# Shaping a minibinder against a single-stranded DNA-binding protein

The target is the SSB domain of the single-stranded DNA-binding protein from Buchnera aphidicola subsp. Baizongia pistaciae. The site comprises an exposed strand edge, a neighbouring helix and a loop near the end of the domain.

Target sequence: INKVILIGYLGQDPDVRYMQNGSAVTNITLATSETWKDKNNGEIKEKTEWHRIVFFNKLAEIAGEYLKKGSQVYIEGSLQTRKWKDQNGIERYITEIIVSVGGTMQ

Starting binder, 91 residues: SEVERATAALLAEARGLLEELRASGEETEGLLLIERAPAEDDDGGGRVSTLTAYARRGERSTFMVMRAKSDAEEPAVLRRMIALLRRFMAQ

The predicted pose of the binder on its target:
């Protein structure tokens, strides 16, 4: 099973792009935060994680139209890791959460 | 069927929440969408649903994308979506 469920807030406005075939792709960065009380000293602790979310096709168009920095987002998606090369030619890996409607050929 | 009636009732409830939002007299927007497709891993017996909701009141907004693995799961997914919409509207 490859399933991720997140609820958090957008860190920046969505980045909307289009592929050569005209299909939309929207990228967002989603912040999730956890807060707890340290049982040793009673202090409030907080940890924020940043997630890369990618929407495709109709979902990308909707996300790009409606989302803004600070929007609350609940998504269900899957993890995908891909390679890319930086400006120095070094291979890097990036893990993204993919949100798409299943079964669509376009 | 009982599942189809439950889904229809829950969609009507979710739409009603968005109408309440619009009637609140504030700067508001709302969207509710359900999209069904054949299951990718199945030999053709099942279908999956993607449910999308958006609600905005002024500078605050919430956007949700949830999946139901089958028609039978749609009511449970919708109840979860409705709970989140109610929480958003109560803030």

The binder's third strand pairs backbone to backbone with target Q72, Y74 and E76. Its first two strands reach the target's helix and the loop around V101, while its second helix lies against target Y74 and E76. All structures and binding effects described here are computed, not measured. Each variant is made from, and compared with, the best design so far.

## Around the paired strands

Binder T50, on the second strand, rests against target V101. What does T to Y at position 50 do?

Prediction: The variant ranks about the same and is not kept. The tyrosine reaches target L59, V99, S100 and V101 and hydrogen-bonds to the S100 backbone, yet this wider contact brings no clear gain.

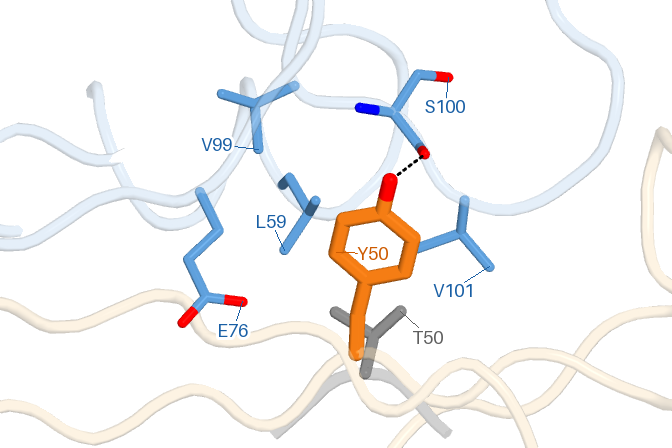
T to Y at position 50 beside target L59, V99, S100 and V101, with the old side chain gray, the new one orange and target residues blue. Dashes in these pictures mark polar contacts in a single prediction; only those that persist from model to model count as bonds in the text.

On the third strand, binder T62 touches target Q72 and hydrogen-bonds to it. How does T to Q at position 62 fare?

Prediction: Predicted affinity barely moves, and threonine stays. Glutamine loses the packing but still hydrogen-bonds to target Q72, so the two polar side chains seem to serve equally well.

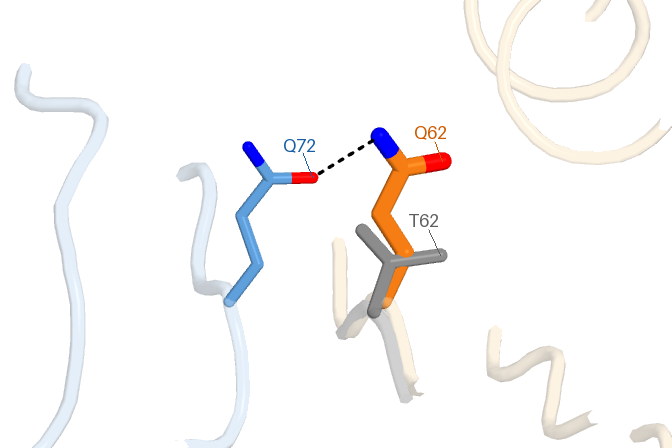
T to Q at position 62, with target Q72.

Binder R80, on the second helix, forms a salt bridge with target E76. What follows from R to H at position 80?

Prediction: The variant ranks worse and is dropped. Histidine lies against target Y74, but the salt bridge is gone, as are hydrogen bonds from binder S61 and T62. A shorter, mostly neutral side chain is probably a poor partner for the glutamate.

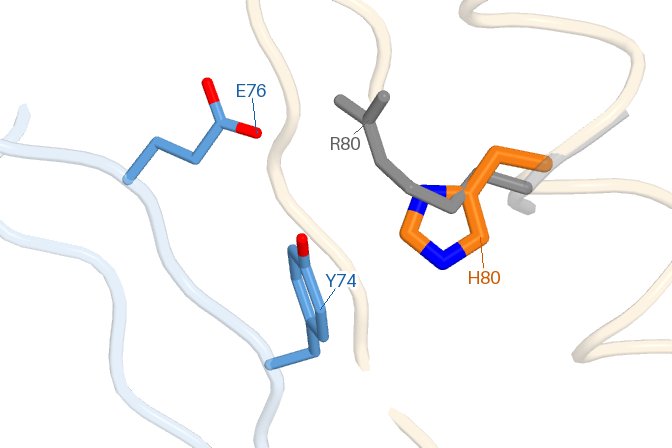
R to H at position 80, with target Y74 and E76.

Binder A37, on the first strand, grazes target G102, and binder E40, in a loop, meets G103. What happens with A to Y at position 37 plus E to T at position 40?

Prediction: The pair comes out level and is not adopted. Tyrosine covers target V101 and G102, while threonine only brushes the glycines. Gains and losses may cancel, or neither may matter much.

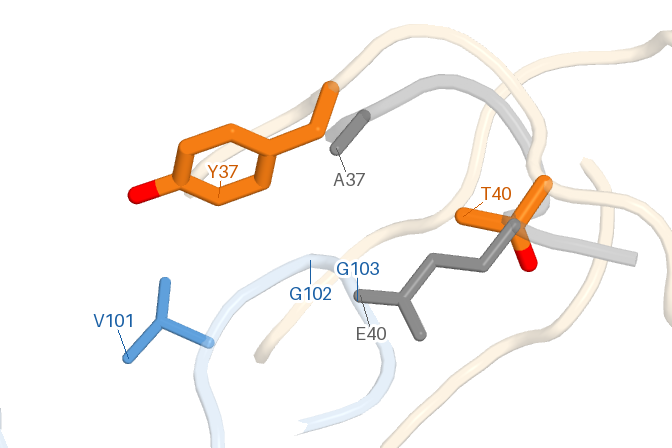
A to Y at position 37 and E to T at position 40, with target V101, G102 and G103.

## Facing the target's helix and loop

Binder L33, on the first strand, leans on target K58. What is the effect of L to Y at position 33?

Prediction: Predicted affinity is higher, and this becomes the best design so far. Tyrosine keeps target K58 and adds target I62, while binder T52 settles against target L59. The larger ring plausibly covers more of the helix's nonpolar surface.

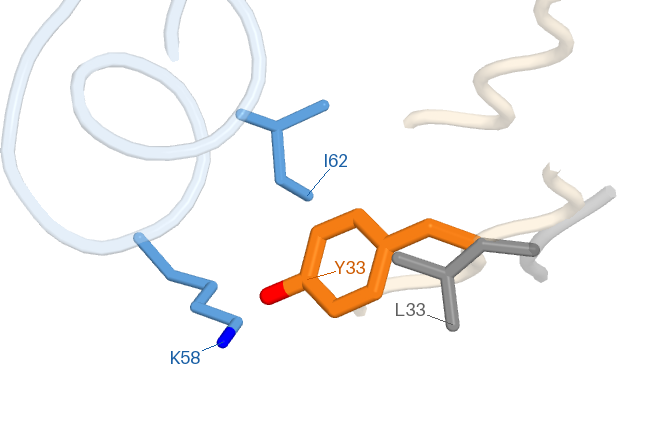
L to Y at position 33, with target K58 and I62.

Binder T50 still sits against target V101. Does T to V at position 50 change anything?

Prediction: The mutation is predicted to be harmless but no help, so it is set aside. Valine has nearly threonine's shape and also touches target V101, suggesting that the hydroxyl makes little net difference.

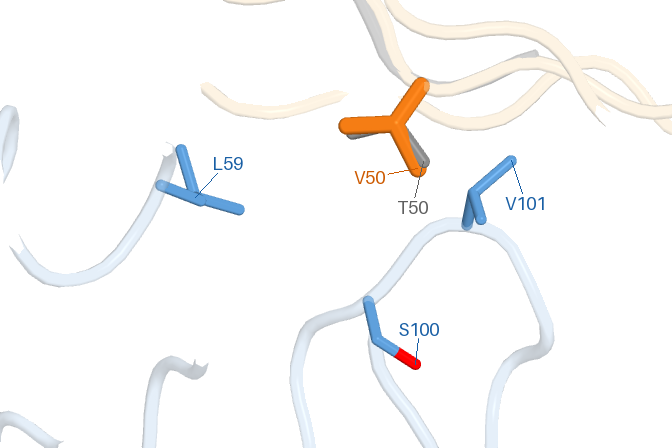
T to V at position 50, with target L59, S100 and V101.

## Along the binder's third strand

Binder M66 contacts target Y74 and E76. Binder R67 touches target G77 and hydrogen-bonds to S78, to the backbones of I98 and S100, and through its own backbone to E76. What comes of M to S at position 66 with R to T at position 67?

Prediction: This variant comes out behind and is discarded. Serine hydrogen-bonds to target E76 but leaves Y74, and threonine retains only the backbone bond to E76. Lost reach is the likely cost, though neither mutation can be singled out.

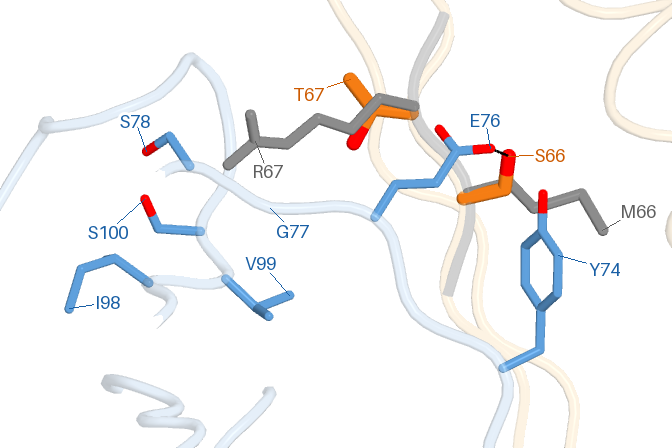
M to S at position 66 and R to T at position 67, with target Y74, E76, S78, I98 and S100.

Binder F63 nestles among target F55, I62, A63, L67 and V73. How does F to I at position 63 rank?

Prediction: It ranks worse, so phenylalanine stays. The backbone pairing holds, but isoleucine touches only target L67 and V73. It is probably too short to fill this hydrophobic pocket.

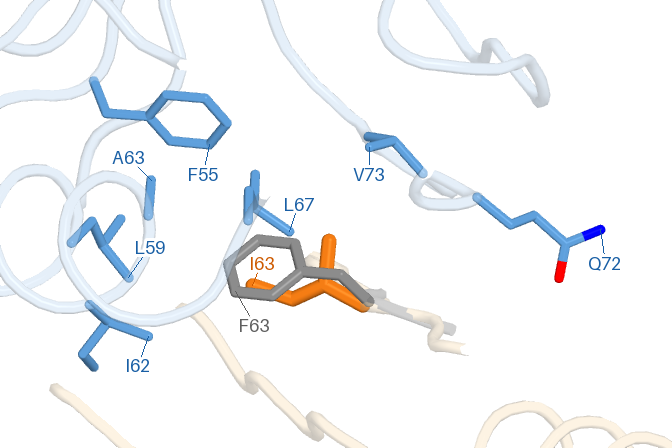
F to I at position 63, with target F55, I62, A63, L67 and V73.

Binder S61 makes only glancing contact with target S71 and Q72. What about S to Q at position 61?

Prediction: The ranking is essentially unchanged, and serine remains. Glutamine meets target S71 and hydrogen-bonds to it, but its neighbours lose hydrogen bonds to target Q72, which may offset the gain.

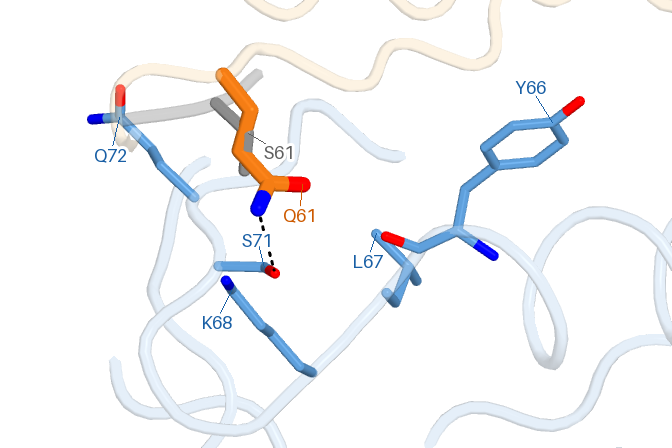
S to Q at position 61, with target K68, S71 and Q72.

Binder V65 touches target L59, I75 and V99, and its backbone pairs with Y74 and E76. What does V to K at position 65 do?

Prediction: The variant ranks far worse and is rejected. No reliable bound arrangement emerges, so there are no new contacts to read. The likely problem is burying a long, charged side chain among nonpolar ones, right where the strands pair.

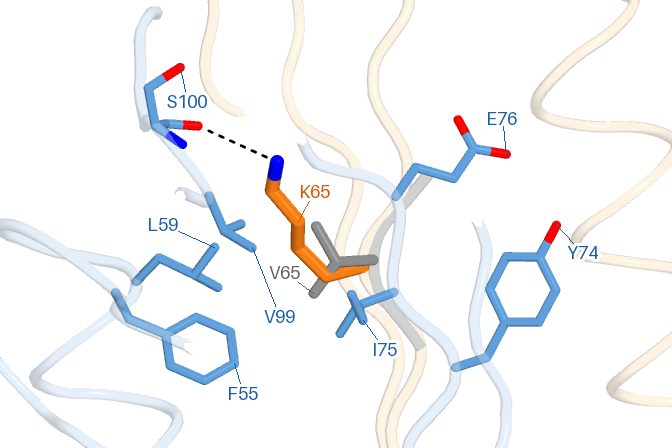
V to K at position 65, with target L59, I75 and V99.

Binder T62 hydrogen-bonds to target Q72. How does T to I at position 62 compare?

Prediction: It comes out slightly ahead and is carried forward. Isoleucine trades the hydrogen bond for packing against target Q72. Its branched shape suits a strand, and its extra nonpolar surface may explain the small gain.

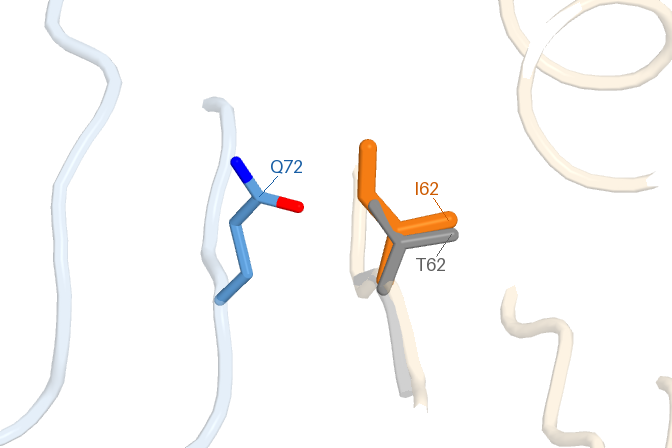
T to I at position 62, with target Q72.

## The target's loop and the salt bridge

Binder A14, on the first helix, has no lasting target contact, while binder T50 touches target V101 and hydrogen-bonds to its backbone. What results from A to L at position 14 with T to I at position 50?

Prediction: Predicted affinity is slightly higher, and both mutations are kept. Isoleucine spreads over target V99, S100 and V101, whereas leucine still makes no steady contact. Position 50 is the likelier contributor, but neither mutation is tested alone.

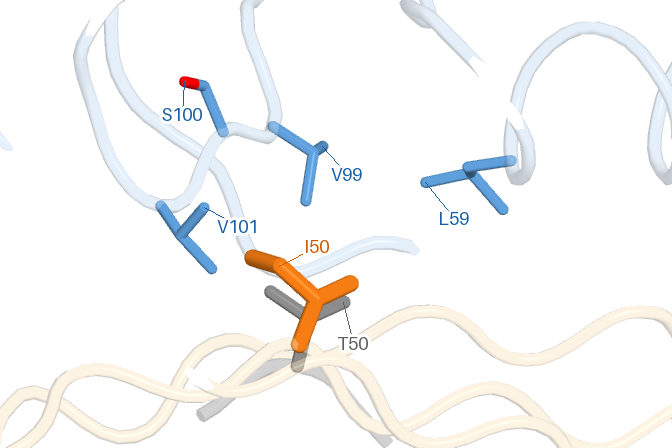
T to I at position 50, with target V99, S100 and V101.

Binder E40 touches target G102 and hydrogen-bonds to the G103 backbone. Binder R80 pairs with target E76, close to the like charge of target K3. What follows from E to S at position 40 with R to K at position 80?

Prediction: The pair is predicted to be harmful and is dropped. Serine loses steady contact with the target, while lysine keeps the salt bridge and hydrogen-bonds to target Y74. Either the lost loop contact or lysine's different geometry could be responsible.

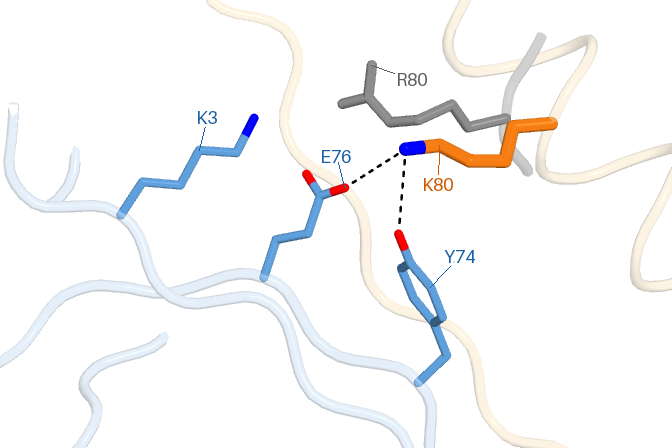
R to K at position 80, with target K3, Y74 and E76.

With binder E40 still against target G102 and G103, what does E to D at position 40 do?

Prediction: The variant ranks about level, and glutamate stays. The shorter aspartate merely skims target G102, which suggests that the hydrogen bond to G103 is dispensable.

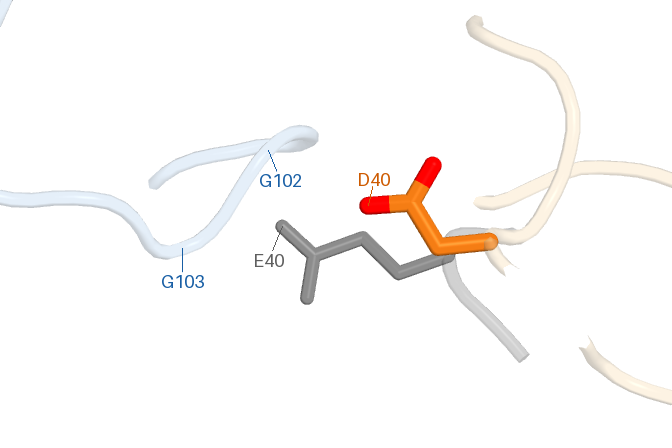
E to D at position 40, with target G102 and G103.

## The nonpolar contacts

Binder F63 now contacts target L59, I62, A63 and L67, and binder L84, on the second helix, touches target Y74. How does F to N at position 63 with L to Y at position 84 fare?

Prediction: Predicted affinity is far lower, with no dependable model of the complex, and neither mutation is kept. A small polar residue in the hydrophobic pocket is a plausible cause, although the bulkier tyrosine may contribute.

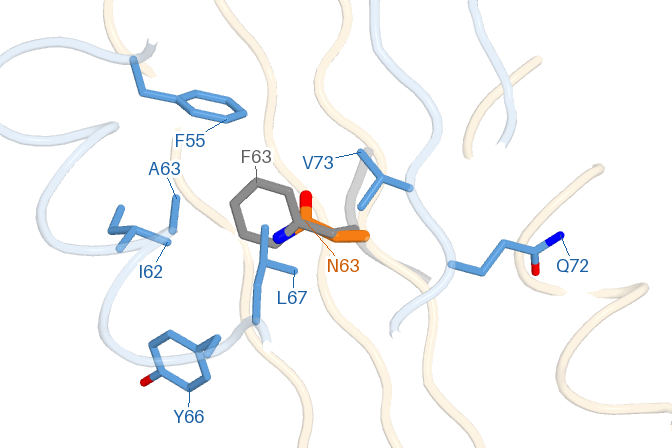
F to N at position 63, with target F55, I62, A63 and L67.

Binder I50 covers target V99, S100 and V101, and binder M66 lies on target Y74 and E76. What happens with I to V at position 50 plus M to P at position 66?

Prediction: The variant falls behind and is set aside. Valine no longer reaches target V99, while proline still touches Y74 and E76. Proline generally distorts strands, so either that strain or the thinner packing could account for the loss.

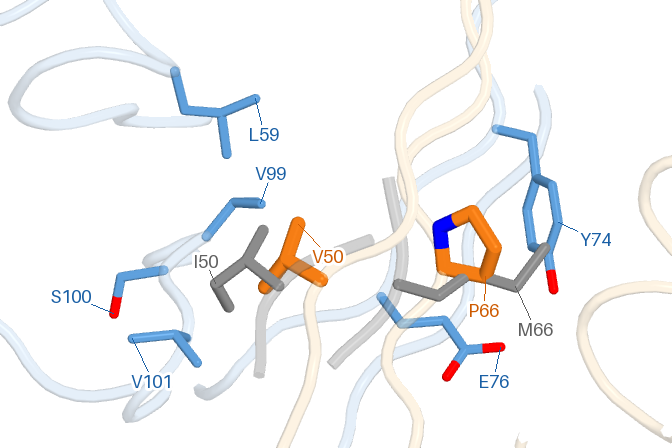
I to V at position 50 and M to P at position 66, with target Y74, E76, V99, S100 and V101.

Binder F63 remains among target L59, I62, A63 and L67. What is the effect of F to M at position 63?

Prediction: The mutation is predicted to be harmless, though it is not adopted. Methionine keeps the backbone pairing and touches target A63 and L67. Its length and flexibility may suit the pocket better than isoleucine's branched shape, but the contacts alone do not explain the difference.

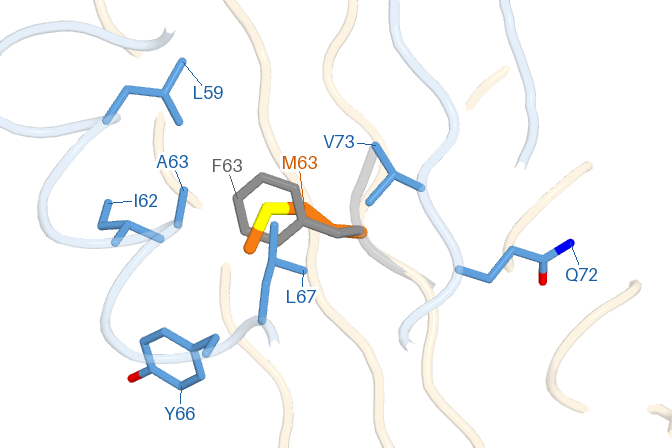
F to M at position 63, with target L59, I62, A63 and L67.

Binder I50 lies across target V99, S100 and V101. How does I to F at position 50 rank?

Prediction: It ranks worse, and isoleucine stays. The ring touches the same target residues, so the cause is unclear. Binder V48 loses contact with target V101, hinting that the added bulk disturbs nearby packing.

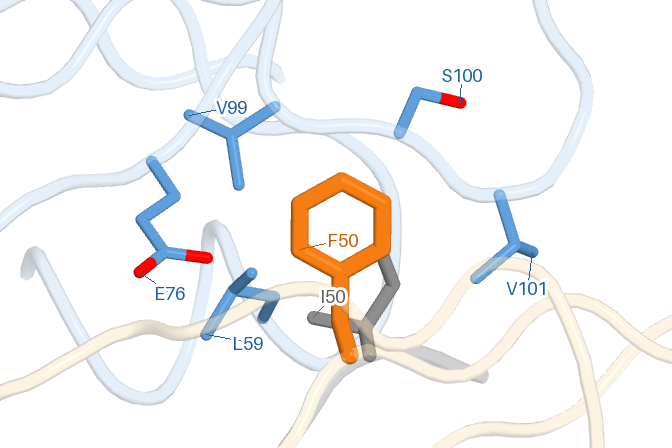
I to F at position 50, with target V99, S100 and V101.

## The whole interface

The best design overall carries L to Y at position 33, T to I at position 62, A to L at position 14 and T to I at position 50. It ranks far better than the start, and its interface is predicted with confidence.

Final sequence: SEVERATAALLAELRGLLEELRASGEETEGLLYIERAPAEDDDGGGRVSILTAYARRGERSIFMVMRAKSDAEEPAVLRRMIALLRRFMAQ

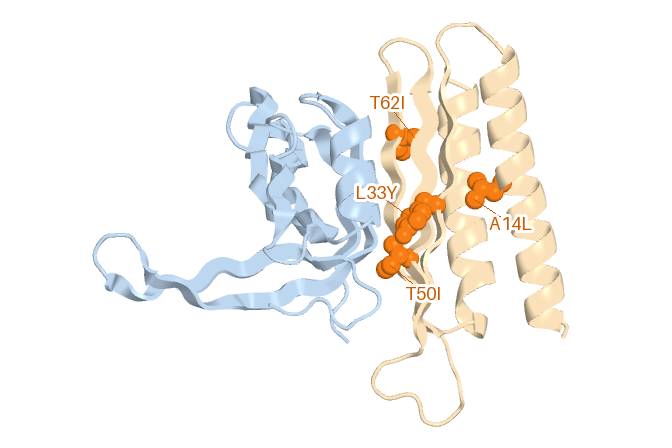
The final complex, with the target pale blue, the binder pale orange and side chains that differ from the start as orange spheres.

The predictions favor a binder strand that pairs with target Q72, Y74 and E76 and anchors itself with nonpolar side chains. That means phenylalanine or methionine at binder position 63 and valine at 65, with a slight preference for isoleucine at 62. Around this strand, they favor tyrosine at 33 against the target's helix, probably isoleucine at 50 against target V99 to V101, and arginine at 80 opposite target E76. Binder M66 and R67 are best left long, while positions 37, 40 and 61 tolerate some change.

The predictions argue against lysine at binder position 65, isoleucine at 63, histidine at 80 and phenylalanine at 50. Asparagine at 63 and proline at 66 also look unsuitable, though each is seen only alongside another mutation.